Reading a small binder's interface with a bacterial prolyl isomerase

The surface this binder covers is built mostly from loops, with an exposed tryptophan, a phenylalanine and several prolines set among polar side chains. It belongs to a bacterial peptidyl-prolyl cis-trans isomerase, and the binder is a helical protein of 75 residues. All structures here, and the effect of every change, are computed rather than measured.

The target sequence: MAVIKTTKGTIKIKLYKEKVPLTVANFVNLSLRGFYDGIVFHRVIPNFMIQTGDPLGTGYGGPGYKFEDEFVDELKHDSPGVVSMANAGPNTNGSQFFITHVPTPWLNGHHTVFGKVISGQNVVNAIQKGDKIISITIEGEWKDLLEKEKARVKEWNKVLDNTAKRLDKHLKEPPI

The starting binder: MSIEEIKEELKENIREIFRDPYFKNISFKEFYEAASMHFKYFLESRNLSPEQRKQLKEQLREIITEVYAIFVKDR

Computed backbone of the complex, before any changes:
């Protein structure tokens, strides 16, 4: 589970770590390092979704690496509060993600669904462009997940260290 | 808000939804279906007069067609 504190309140999301382990490992690693702290919701479209996770705040930035899609038939954009990866086409996942206001089924098979809001949909619905992530806290067991994805997580953290320098952003130590 | 301002807001929302590179080659049928779903929620979220609702519903196909034509031209 992840606890997202924002300038409009707190959102709690469950993470589908069993079904989409690579995508969840990416999100957990970035969160534990404080990568998302202070990042703006740069794209908010009423009656669609809120989007964030770009350290540049423009929609063109990311963590310095990209990784493959993890599409799972059971995980659909079929309700409010679906947490899914933004991308620039196939296999271009980075750090940007969005949370839906309403069902968006045309996105199925094109954006990796990796979580669901379990409390705070009212916060999701109240967020406007310019609101920010204050922090993301990971609750529950995550060490086993990151150990399973160890090779990728270590590779990503090397890249992330360089990205942090270029952005003059201070990150916490890698969790693994 | 005037009906023209409401129509422009709807057009802008549709443009933003389909800015995703995945939709670079979206068919008109798929575009129309997705835009129509957004329109349903657009109407539900607003406190429009009965006349404004009727006008938007009557003009929806034209609005979506206009936005799609611009979208295709900008590919």
């Amino acid at each position: 589970m992840a606890v997202i504190k924002t300038t409009k309140g707190t959102i709690k999301i469950k993470l589908y770590k069993e079904k989409v382990p690579l995508t969840v490992a990416n999100f957990v690693n970035l969160s534990l390092r404080g990568f998302y702290d202070g990042i703006v919701f740069h794209r908010v479209i009423p009656n669609f979704m809120i989007q964030t996770g770009d350290p540049l705040g423009t929609g063109y930035g990311g963590p310095g690496y990209k990784f493959e899609d993890e599409f799972v038939d059971e995980l659909k954009h079929d309700s409010p509060g679906v947490v899914s990866m933004a991308n620039a086409g196939p296999n271009t996942n980075g750090s940007q993600f969005f949370i839906t206001h309403v069902p968006t089924p045309w996105l199925n098979g094109h954006h990796t669904v990796f979580g669901k809001v379990i409390s705070g949909q009212n916060v999701v619905n109240a967020i406007q462009k310019g609101d920010k992530i204050i922090s993301i806290t990971i609750e529950g067991e995550w060490k086993d997940l990151l150990e399973k994805e160890k090779a990728r997580v270590k590779e990503w953290n090397k890249v992330l260290d360089n990205t942090a320098k270029r952005l003059d952003k201070h990150l916490k130590e890698p969790p693994i | 808000m005037s009906i023209e301002e409401i129509k422009e807001e709807l057009k802008e929302n549709i443009r933003e939804i389909f800015r995703d590179p995945y939709f670079k080659n979206i068919s008109f049928k798929e575009f129309y279906e997705a835009a129509s779903m957004h329109f349903k929620y657009f109407l539900e979220s607003r406190n429009l007069s009965p006349e404004q609702r009727k006008q938007l519903k009557e003009q929806l196909r034209e609005i979506i067609t206009e936005v799609y034509a611009i979208f295709v031209k900008d590919r």

Each step changes the running best, initially the starting binder, and is compared with it.

What does R19F+A34Q do, when the binder's R19 has no steady contact and its A34 rests against the target's W106? Predicted binding is reduced, and the start is kept. The variant has no reliable placement on the target, so its contacts cannot be read and neither change can be singled out.

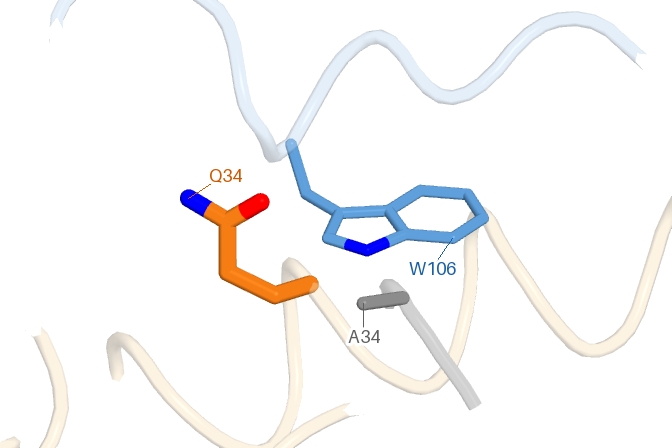
A34Q beside the target's W106, with the old side chain gray, the new one orange and target residues blue. These views use one predicted model apiece and draw its polar contacts as dashes; the text counts only contacts that most of the models share.

How does R46M fare, replacing a second-helix arginine that makes no lasting contact? Predicted binding is essentially unchanged, and the start remains the running best. The methionine finds no partner either, which probably explains the indifference.

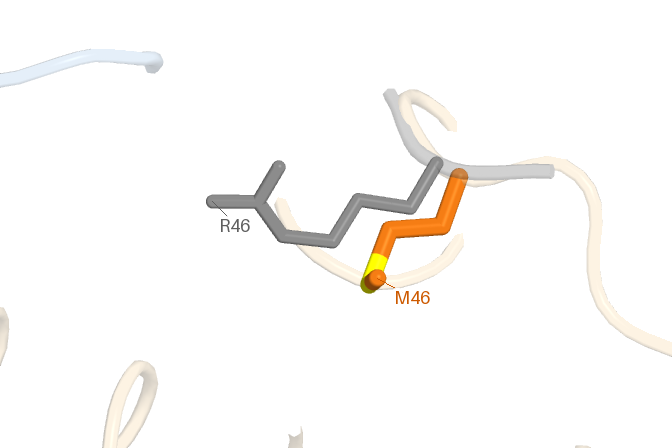
R46M, with no target residue near enough to draw.

What about A34I+R46M, which pairs that change with a larger residue where alanine meets the target's W106? Computed binding goes up sharply, and this becomes the running best. I34 lies against W106, while M46 only grazes the target's N47. Elsewhere the binder's E9 gains a hydrogen bond to N47, its N13 gains one to the backbone of the target's P46, and its H38 reaches W106, though its F23 leaves the target's L107. Since R46M alone did little, A34I is the likely cause: a branched hydrocarbon can cover more of a tryptophan ring than a methyl group can.

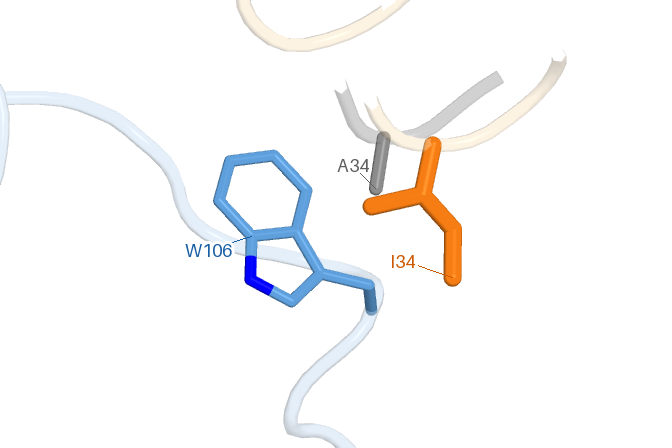
A34I next to the target's W106.

Next is Y22L+H38R. What follows when the binder's Y22, lying on the target's G89, P90 and H110, and its H38, against W106, are both replaced? The modelled interaction gets much weaker, and both changes are dropped. No dependable pose emerges. Two aromatic rings vanish and a charge arrives near the tryptophan, any of which might contribute.

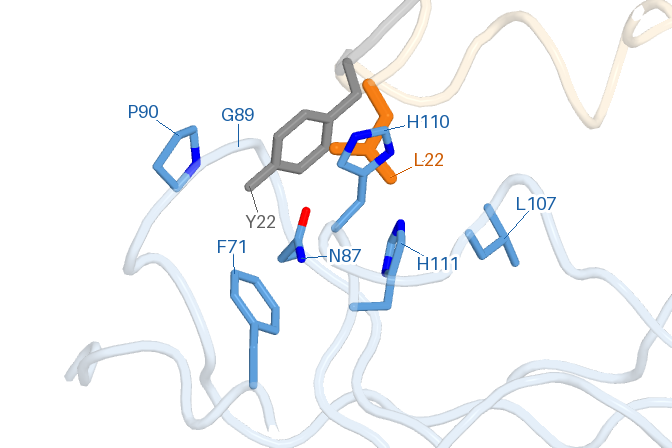
Y22L laid onto the earlier design's pose, near the target's G89, P90 and H110.

What is the effect of E9Q, which removes the charge from a glutamate hydrogen-bonded to the target's N47? Predicted binding is improved, and Q9 is carried forward. It settles against the target's P46 instead, while the binder's N13 gains contact with the target's I45 and its F23 with H110. A neutral amide may be easier than a carboxylate to lay against a nonpolar proline.

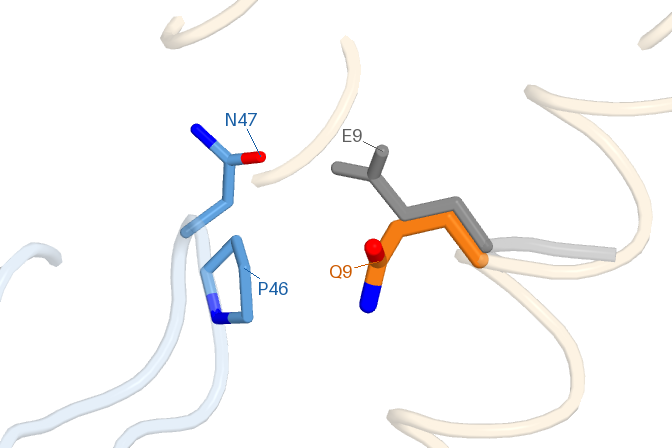
E9Q with the target's P46 and N47.

Where does Q9E+D74S lead, restoring glutamate at the position touching the target's P46 and replacing an aspartate with no steady contact? Computed binding goes down, so the running best stands. E9 resumes its hydrogen bond to the target's N47, the contacts just gained by the binder's N13 and F23 disappear, and S74 finds no partner. This mirrors the previous step and points to position 9, although D74S is not tested alone.

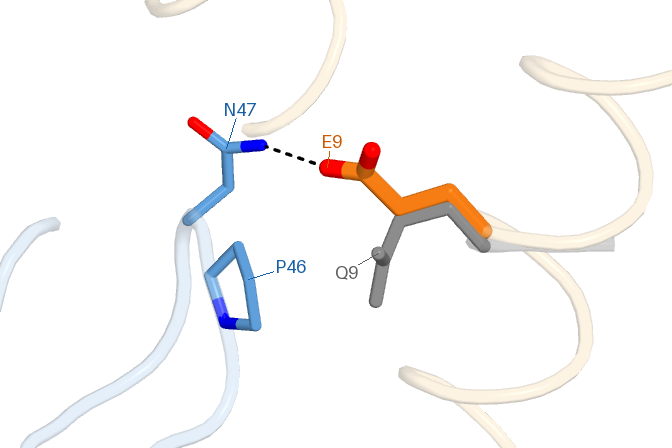
Q9E with the target's P46 and N47.

How does M37Q+L43A compare, given that the binder's M37 sits on the target's P105 and W106 and its L43 has no stable contact? The pair is predicted to boost binding, and both changes join the running best. Q37 touches the same residues as the methionine did, and A43 stays out of the interface. The contacts do not explain the gain or show which change supplies it.

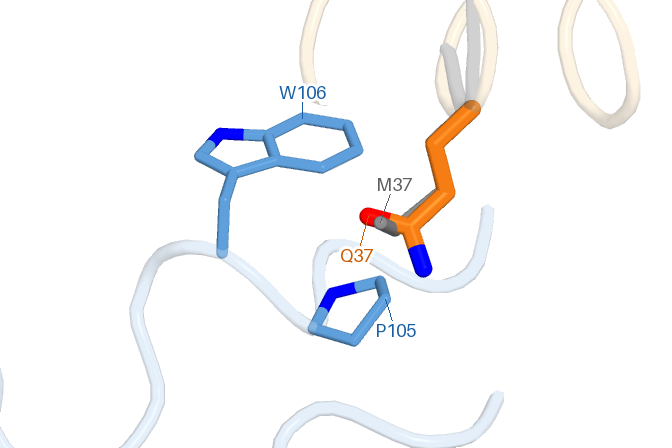
M37Q beside the target's P105 and W106.

What happens with Y41A+S45H? The binder's Y41 spans the target's V102, P103 and P105, and its S45 nestles against the target's N47 with a hydrogen bond. The variant is far inferior by the score and is set aside. A41 reaches only V102, whereas H45 keeps the hydrogen bond and adds the target's H101 and V102. Those extra contacts apparently cannot replace the tyrosine's broad ring, and they may reflect crowding.

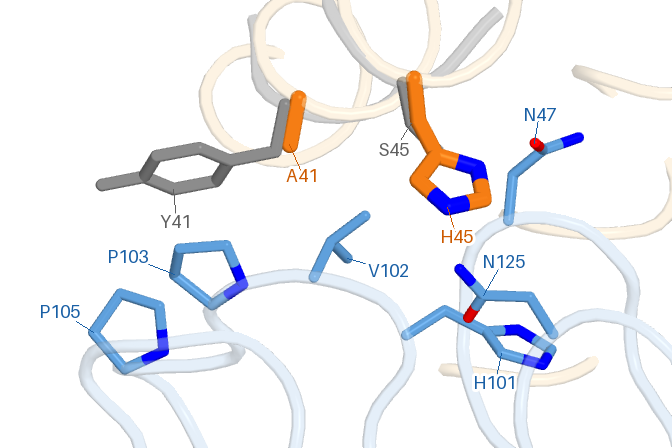
Y41A+S45H amid the target's N47, H101, V102, P103 and P105.

And Y41A alone, at that same patch of target valine and prolines? Predicted binding is reduced, though less severely, and the tyrosine stays. A41 again touches only V102, and the binder's Q37 loses the target's P105. The ring therefore seems to matter in itself, and the milder drop suggests that S45H added a cost of its own.

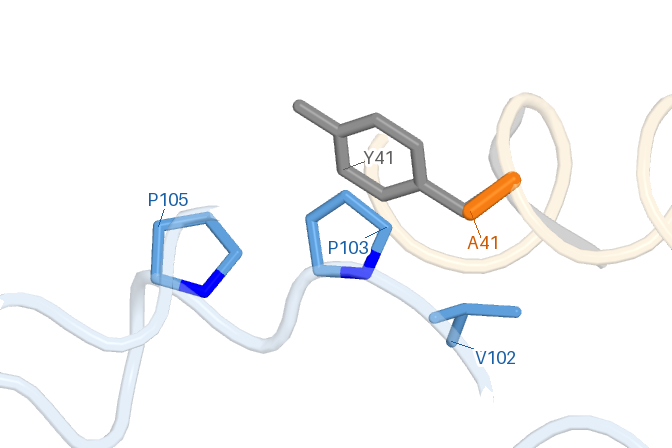
Y41A facing the target's V102, P103 and P105.

What comes of P21Q+Y41I, which puts isoleucine on that patch and replaces the binder proline touching the target's A88? The modelled interaction gets weaker, and neither change is kept. Q21 still meets A88. I41 holds V102 and P103 but trades P105 for W106, while the binder's Q37 loses W106 and its H38 loses the target's F48. A flat ring may fit the prolines better than a branched chain, but losing the binder's rigid loop proline could also count.

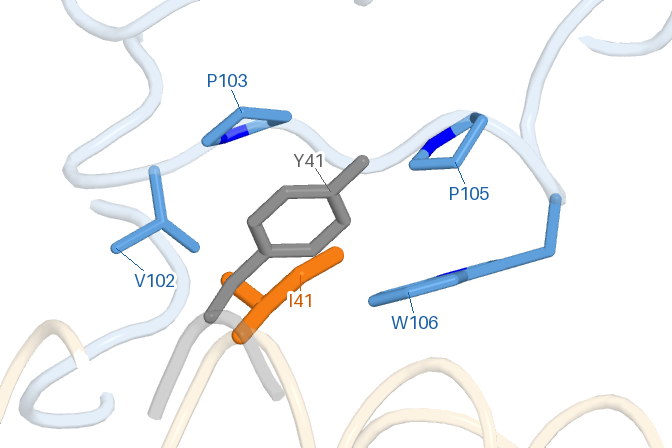
Y41I with the target's V102, P103, P105 and W106.

How does Y22L+S45T turn out, changing the tyrosine on the target's G89, P90 and H110 and the serine bonded to its N47? The pair is predicted to diminish binding and is discarded. L22 retains only H110, and T45 touches the target's N47 and V102 without the hydrogen bond. Either loss could be responsible. The drop is smaller than with Y22L+H38R, which casts some suspicion on H38R, though the running best has changed since then.

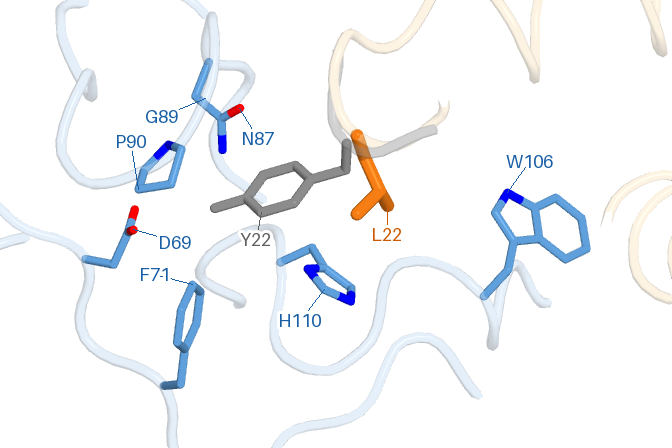
Y22L near the target's G89, P90 and H110.

What does D20N+M46E do, where the binder's D20 hydrogen-bonds to the target's H111 and its M46 leans on N47? Predicted binding is about the same, and the running best is retained. N20 preserves the bond to H111, and E46 forms one with N47. Position 20 may need a hydrogen-bonding group more than a charge, though opposing effects could be cancelling.

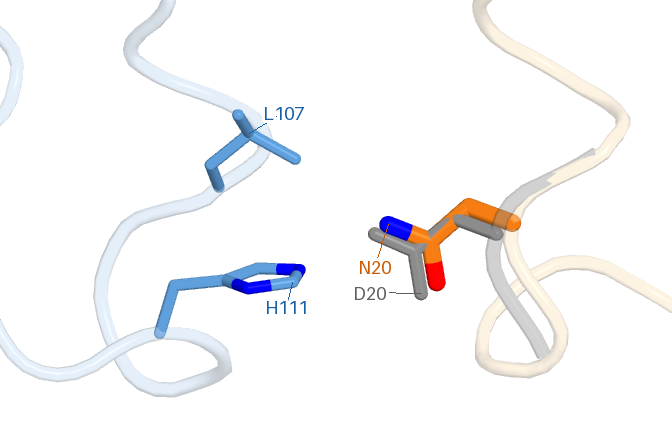
D20N beside the target's L107 and H111.

Now consider E16Y+Y22T. The binder's E16 makes a salt bridge and a backbone hydrogen bond with the target's R43 and lies against its I45 and F48, while Y22 covers G89, P90 and H110. What is the result? Computed binding goes down steeply, and the changes are left behind. The variant has no trustworthy pose. Tyrosine cannot form the salt bridge and threonine offers far less surface than a ring, but their shares cannot be separated.

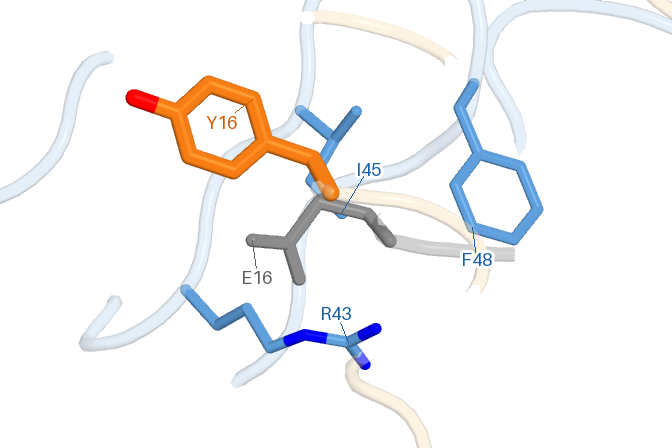
E16Y with the target's R43, I45 and F48.

Does F71H matter, at a third-helix position with no steady target contact? Predicted binding is practically unchanged, so F71 remains. H71 also stays clear of the target. A close approach between the positive charges of the binder's R19 and the target's R43 disappears, without evident benefit.

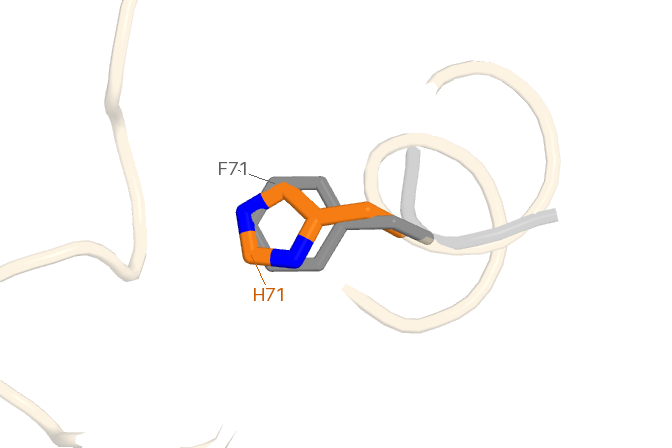
F71H, with no target residue close enough to appear.

What of I17Y+H38D, at two binder positions that both press on the target's F48 and W106? The modelled interaction becomes far weaker, and the running best holds. No convincing pose is found. Tyrosine may be too bulky here, and aspartate may be costly to bury against aromatic rings, but neither is tested alone.

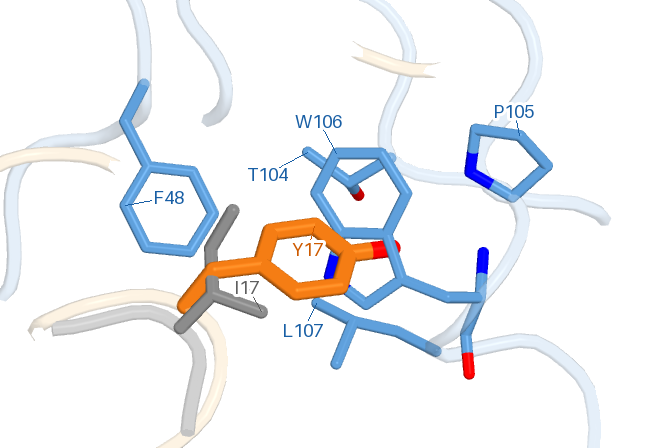
I17Y laid onto the earlier design's pose, near the target's F48, P105, W106 and L107.

The best design overall carries E9Q+A34I+M37Q+L43A+R46M. Its predicted binding is greatly improved over the start, and its interface is modelled with confidence.

Its sequence: MSIEEIKEQLKENIREIFRDPYFKNISFKEFYEIASQHFKYFAESMNLSPEQRKQLKEQLREIITEVYAIFVKDR

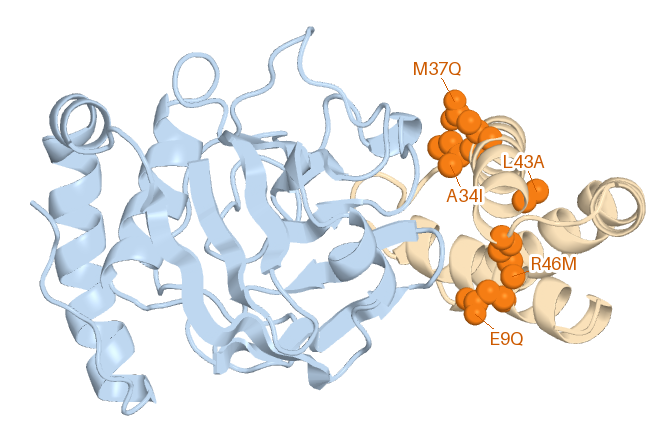
The final complex, with the target pale blue, the binder pale orange and the side chains that differ from the start as orange spheres.

The predictions favor a binder that surrounds the target's W106 and F48 with closely fitting, uncharged side chains. Isoleucine at binder position 34 has the strongest support, in company with I17, F23, Q37 and H38. They also favor tyrosine at binder position 41 across the target's V102, P103 and P105, and neutral glutamine at position 9 against the target's P46.

On evidence from paired changes only, the predictions favor keeping the binder's Y22 on the target's G89, P90 and H110, its E16 opposite the target's R43, and a small hydrogen-bonding serine at position 45 beside the target's N47. Binder position 20 appears to accept aspartate or asparagine as a partner for H111, and positions 46 and 71 look tolerant.

They weigh against shrinking binder position 41 and putting glutamate at 9. More tentatively, they disfavor smaller residues at 22, a charge at 38, tyrosine at 16 or 17, glutamine at 34 and histidine at 45.